The target was methyl-accepting chemotaxis protein 4 from Candidatus Accumulibacter.

Target sequence: MYYLRKMALFLISQLLFMGLAFAQTHGTAAEAKALAEKAVAYVKSAGADKAFEEFSNRDPKWVDKDLYVFAVKTDGIVLAHGGNKALVGKSLIDMKDANGKLFIKEMSDLAKAKGNGWVDYLFTNPQTKKTEPKSSFVIAIPGSDGFLGVGIYK

Starting minibinder sequence: DDQELIEEIRETVREHPNNAANLLPLLEEIGEMEDRDALNEVVEIIADAIREALRDGRDDAARQFVIVLKILLPEKEAEEVLREIAQ

Predicted starting complex, target first:
């Protein structure tokens, strides 16, 4: 009885561990905000060129679950994108999401007006390759003509 | 498979002729195409979408597909395609 109970508890703990790893496939709003704040601090300490390269190349510091960092100039030119590196150097200021929202312009306006905040839009989920509801926490990069953000897929 | 991707792009444009954002999920896969004839076929699908939108007076849709074209191609190549469309 005692030996079987010990084995059952060990097996249950292994199943719970696997379940926890599987259940953590999605970032939370708090995690996205924390990652965005960490990313802004890193741009300041390590310099923009290094930080943006790491964001776009998905350095392990900048990805967690389905979270990634993107950075954009206020004119809409993409500086870094952990979800799709092909966007880097391209202007998205006039790009509409599937609902017709100018999502980059809204982010730029929010960053300029309030310094940081949440923007809701539709965007590609790089894990599913489908257009999905997304909410990004965006932060103006101090001393710069740009902002960065981290989004969650709802 | 390039032919499956091309057909998915074609269907996406046909089903959503006013909403170029529906191509954004496919852009990474398009960027991984090594077959130049396949890439040229994708470019022609988008160019035809621009032509059709302009012909129909759907200028906003045309501008959105132009953004996609500029993501897919280097600046000089995109300008050459746009110049041909303008003829």

All structures and binding effects described here were predicted computationally, not measured in a laboratory.

## Mutant 1

Gln64Ala ranked far worse than the starting design, which served as the first template. In binder helix 4, Gln64 had hydrogen-bonded to the backbone of target Asp94 and Lys96 and rested against Lys96. Alanine has no side-chain amide to make such bonds, which may explain why the mutant could not be reliably placed on the target.

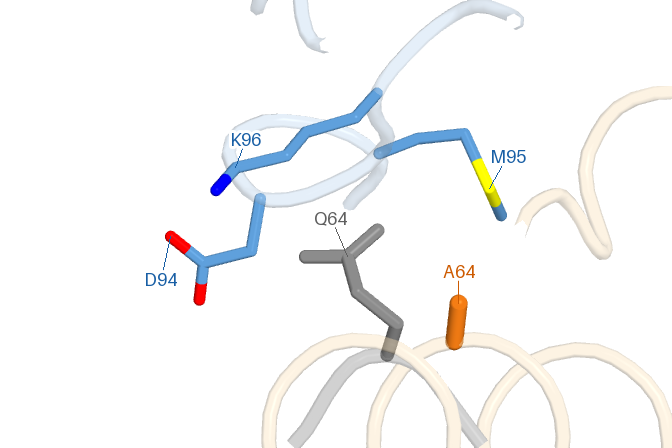
Gln64Ala beside target Asp94, Met95 and Lys96, with the old side chain in gray, the new one in orange and target residues in blue. Each close-up shows one of several predicted models, with close polar atoms joined by dashes; the text follows the consensus of the predictions, so the two can differ.

## Mutant 2

Predicted binding was reduced by Lys70Glu in binder helix 4. The backbone at this position hydrogen-bonded to target Lys90 with either side chain, so the contacts did not account for the decline.

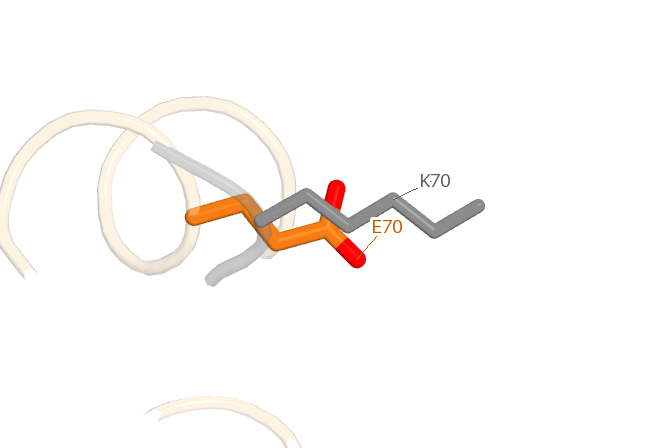
Lys70Glu, with no target residue near enough to be drawn.

## Mutant 3

Pro25Phe combined with Asp60Lys was far inferior to the template by the score. Pro25, in binder helix 2, had lain against target Thr124, while Asp60 in helix 4 had formed a salt bridge with target Lys96. The mutant's binding mode was uncertain. Crowding by the ring or repulsion between lysines could have been responsible, but neither substitution was tested alone.

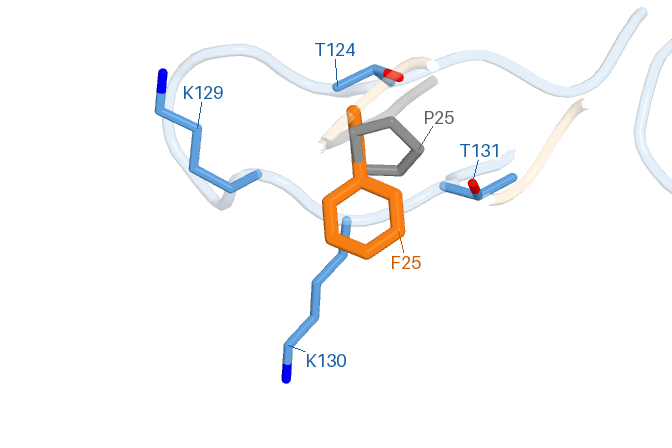
Pro25Phe overlaid on the template's pose, near target Thr124, Lys129, Lys130 and Thr131.

## Mutant 4

Ile67Val greatly reduced predicted binding. From binder helix 4, isoleucine had packed against target loop residues Asp94 and Met95, whereas valine gave no dependable model of the complex. Valine is only one carbon smaller, suggesting that this patch required the full reach of isoleucine.

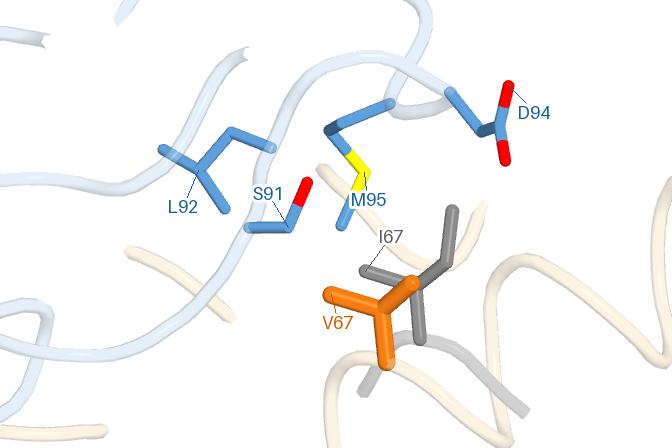
Ile67Val with target Ser91, Leu92, Asp94 and Met95.

## Mutant 5

Ala21Gln and Leu26Tyr, both in binder helix 2, greatly improved predicted binding, and this mutant became the template. Ala21 had touched target Asp97. Glutamine instead reached a target strand, hydrogen-bonding to the backbone of Leu122 and Thr124 and lying against Phe123 and Thr124. Tyr26 met target Lys129, whereas leucine had lacked a consistent partner.

Target Lys129 also gained packing from binder Pro25 and a salt bridge with binder Glu29, while binder Asn19 lost its packing against target Ala98. An amide is well suited to exposed strand backbone, although this pair alone could not show which substitution mattered.

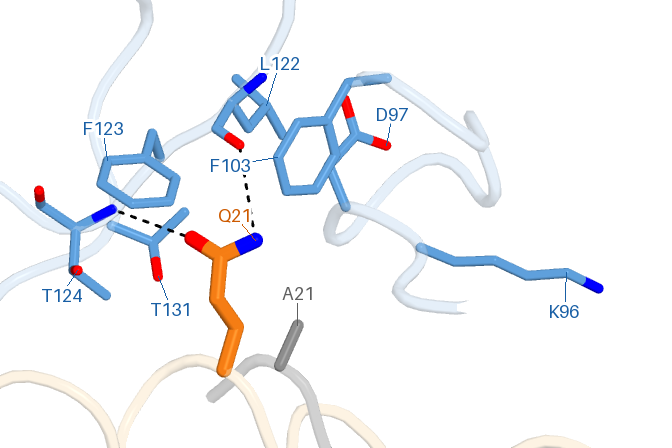
Ala21Gln among target residues including Asp97, Leu122, Phe123 and Thr124.

## Mutant 6

With Glu29Gln and Gln64Tyr, the binder ranked far worse than the new template, and its position on the target was unresolved. The first substitution removed the charge that had paired with target Lys129. The second put a bulky ring where an amide had bonded to the backbone of target Asp94 and Lys96. Given the result of Gln64Ala, position 64 was the likelier cause.

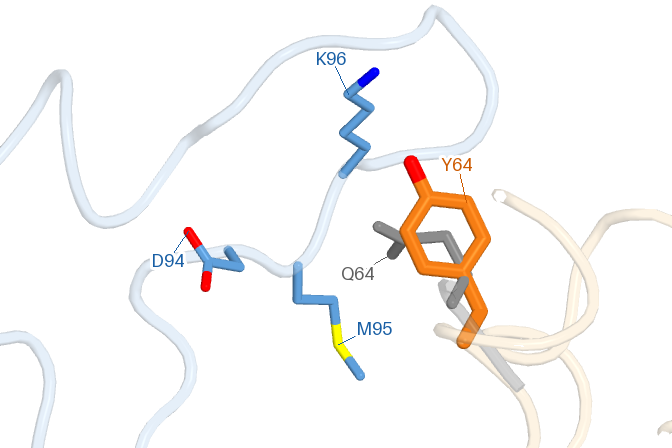
Gln64Tyr next to target Asp94, Met95 and Lys96.

## Mutant 7

Tyr26Phe left predicted binding essentially unchanged, and tyrosine was retained. Without its hydroxyl, the ring no longer made steady contact with target Lys129. Neither the hydroxyl nor that contact therefore appeared to contribute much.

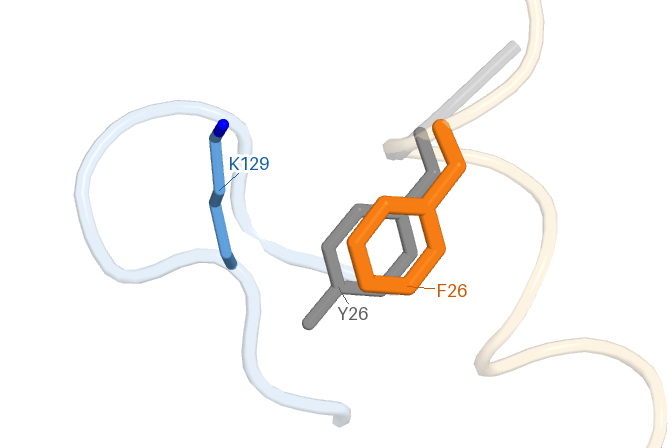
Tyr26Phe and target Lys129.

## Mutant 8

The reversion Gln21Ala ranked worse than the template. Alanine only grazed target Met95, Lys96 and Thr124, giving up the hydrogen bonds to the strand backbone and the packing against Phe123. Binder Tyr26 also lost contact with target Lys129, although binder Asn19 settled back against target Ala98. This single substitution indicated that Gln21 had supplied at least part of the gain in mutant 5.

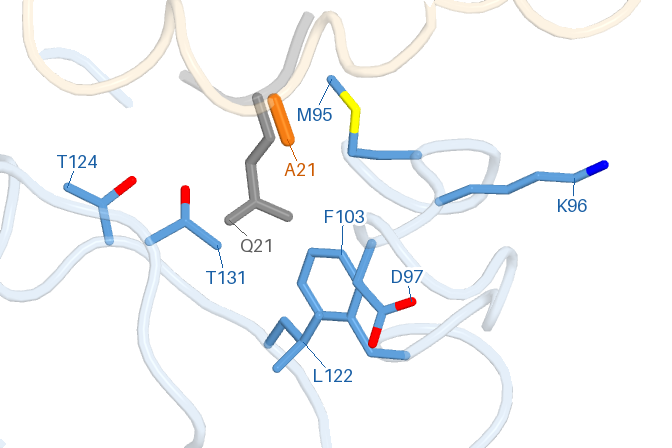
Gln21Ala with nearby target residues including Met95, Lys96, Leu122 and Thr124.

## Mutant 9

Glu29Lys was about level with the template by the score and was not adopted. It replaced the salt bridge to target Lys129 with a close approach of like charges. Tolerance of this reversal suggested that the bridge was dispensable, and further implicated Gln64Tyr in mutant 6.

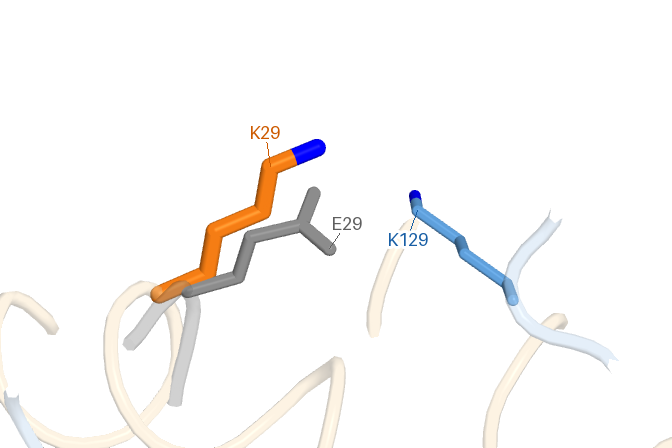
Glu29Lys beside target Lys129.

## Mutant 10

After Leu27Val and Glu28Arg in binder helix 2, predicted binding was about the same, and the template was kept. Leu27 had brushed target Asn84, Ala86 and Leu87, and valine packed against Ala86. Binder residue 28 only skimmed target Ala86 with either charge. Binder Asn19 regained packing against target Ala98, but these small adjustments brought no evident net benefit.

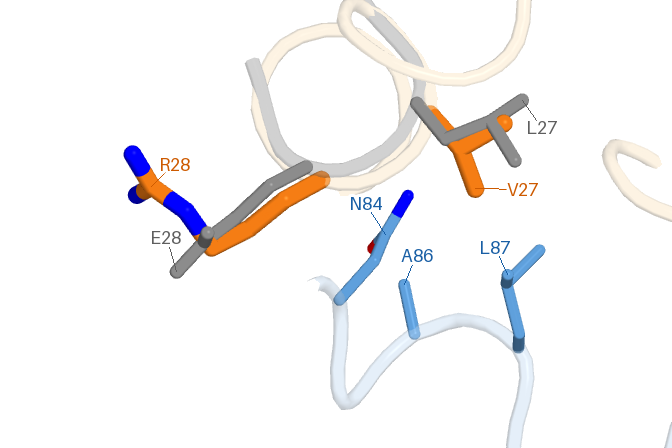
Leu27Val and Glu28Arg near target Asn84, Ala86 and Leu87.

## Mutant 11

Gln21Thr together with Leu24Val was inferior by the score. Thr21 rested on target Met95 and lacked glutamine's bonds to the strand. Val24 preserved a hydrogen bond from its backbone to target Asn84 but lost leucine's packing against target Met95 and Phe123. Binder Asn19 again packed against target Ala98. Both shorter, branched side chains probably lacked reach, although their effects were not separated.

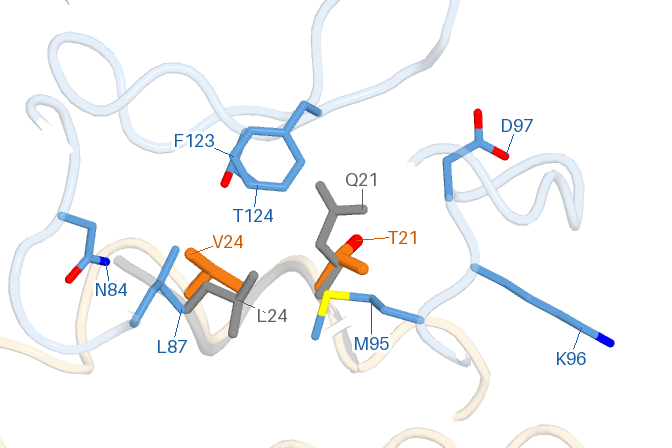
Gln21Thr and Leu24Val with target residues including Asn84, Met95, Phe123 and Thr124.

## Mutant 12

Asn22Arg in binder helix 2 ranked better and was carried into the template. Asparagine had hydrogen-bonded to target Thr131, whereas arginine bonded to the backbone of target Lys129. Neighboring binder Gln21 gained a hydrogen bond to target Thr124 and lost that to the Leu122 backbone. The improvement may have reflected arginine's reach as a hydrogen-bond donor, the rearrangement at Gln21, or both.

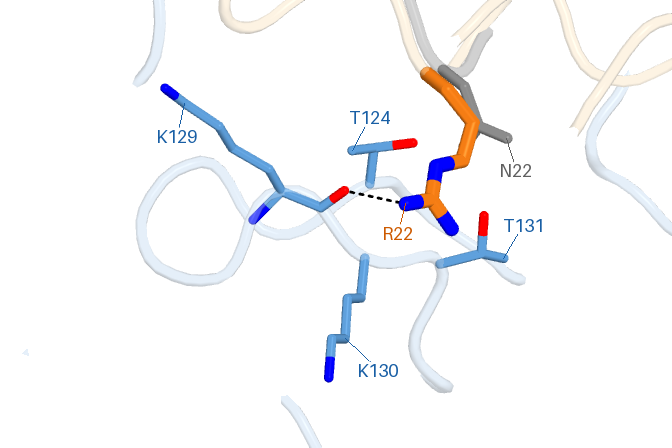
Asn22Arg alongside target Thr124, Lys129, Lys130 and Thr131.

## Mutant 13

Arg63His in binder helix 4 made no appreciable difference to the ranking and was not kept. Histidine leaned on target Asp94, where arginine had made no persistent contact with the target. The added contact apparently counted for little.

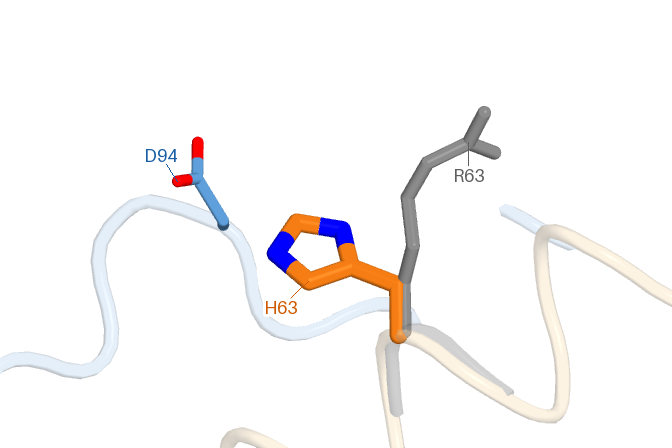
Arg63His and target Asp94.

## Mutant 14

Predicted binding was sharply reduced by Gln21Tyr. Glutamine had packed against target Phe123 and hydrogen-bonded to both the side chain and backbone of Thr124. Tyrosine contacted target Phe103, Leu122, Phe123 and Thr131 and bonded to the backbone from Leu122 to Thr124.

However, binder Asn19 lost its hydrogen bond to target Thr131, and target Lys129 lost both its bond from binder Arg22 and its packing with binder Pro25. The large ring thus seemed to gain its contacts at its neighbors' expense.

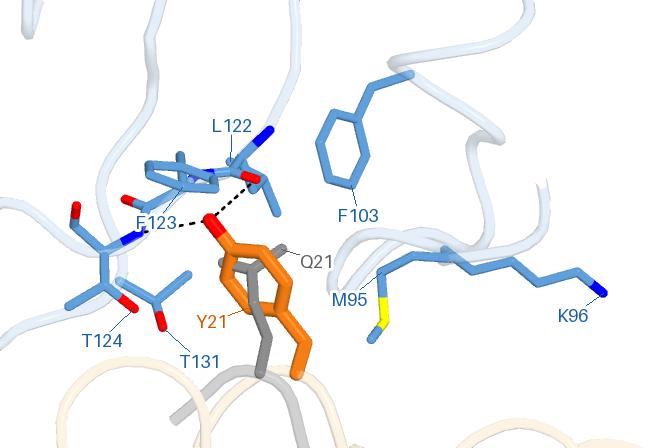
Gln21Tyr among target residues including Phe103, Leu122, Phe123, Thr124 and Thr131.

## Mutant 15

Ile30Ala in binder helix 2 was superior by the score and entered the template. Neither residue made sustained contact with the target. Elsewhere, binder Ile71 gained packing against target Ala86, and the backbone of binder Leu73 recovered a hydrogen bond to target Lys90 seen in the starting design. The effect was presumably indirect, perhaps through a small shift in how the binder's helices sat together.

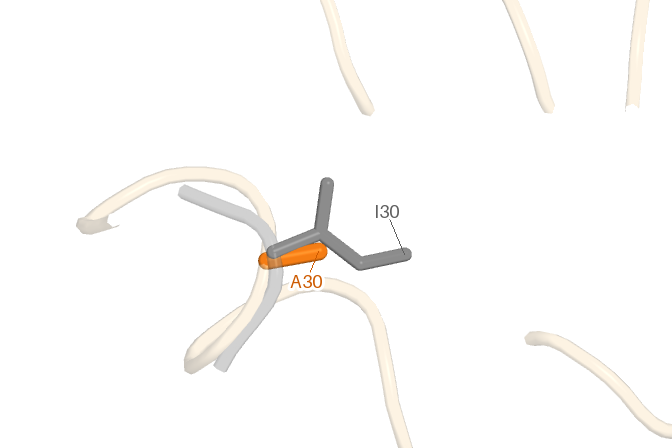
Ile30Ala, with no target residue close enough to be shown.

## Final design and target preferences

Mutant 15 was the best design overall. It carried Ala21Gln, Asn22Arg, Leu26Tyr and Ile30Ala, ranked far better than the starting design, and had a confidently predicted interface.

Final sequence: DDQELIEEIRETVREHPNNAQRLLPYLEEAGEMEDRDALNEVVEIIADAIREALRDGRDDAARQFVIVLKILLPEKEAEEVLREIAQ

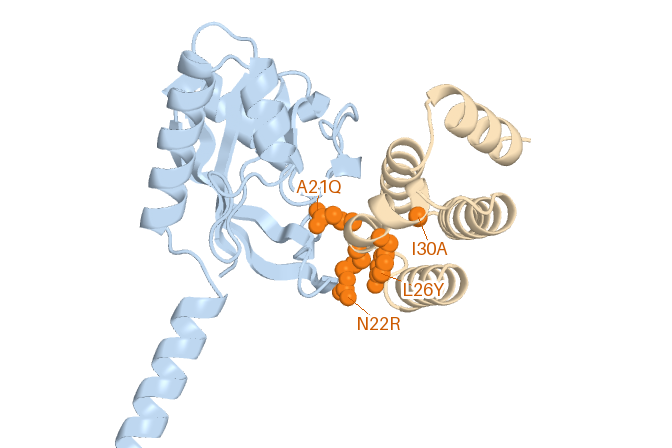
The final complex, with the target in pale blue, the binder in pale orange and side chains that differ from the start as orange spheres.

The predictions favored a binder that engaged both the target loop from Asp94 to Lys96 and the strands bearing Thr124 and Lys129. At the loop, they favored a backbone-binding amide, Gln64, and a full-length hydrophobic side chain, Ile67. At the strands, glutamine was preferred at binder position 21 and arginine at 22, while a small residue was preferred away from the interface at 30.

Binder Leu24 against target Met95 and Phe123, Pro25 against target Thr124, and acidic Asp60 opposite target Lys96 also appeared worth keeping, although each was changed only in a double mutant. Binder positions 26 to 29 and 63 tolerated some variation.

The predictions argued against shrinking Gln21, Gln64 or Ile67, reversing the charge of Lys70, and placing tyrosine at binder position 21 or, probably, 64.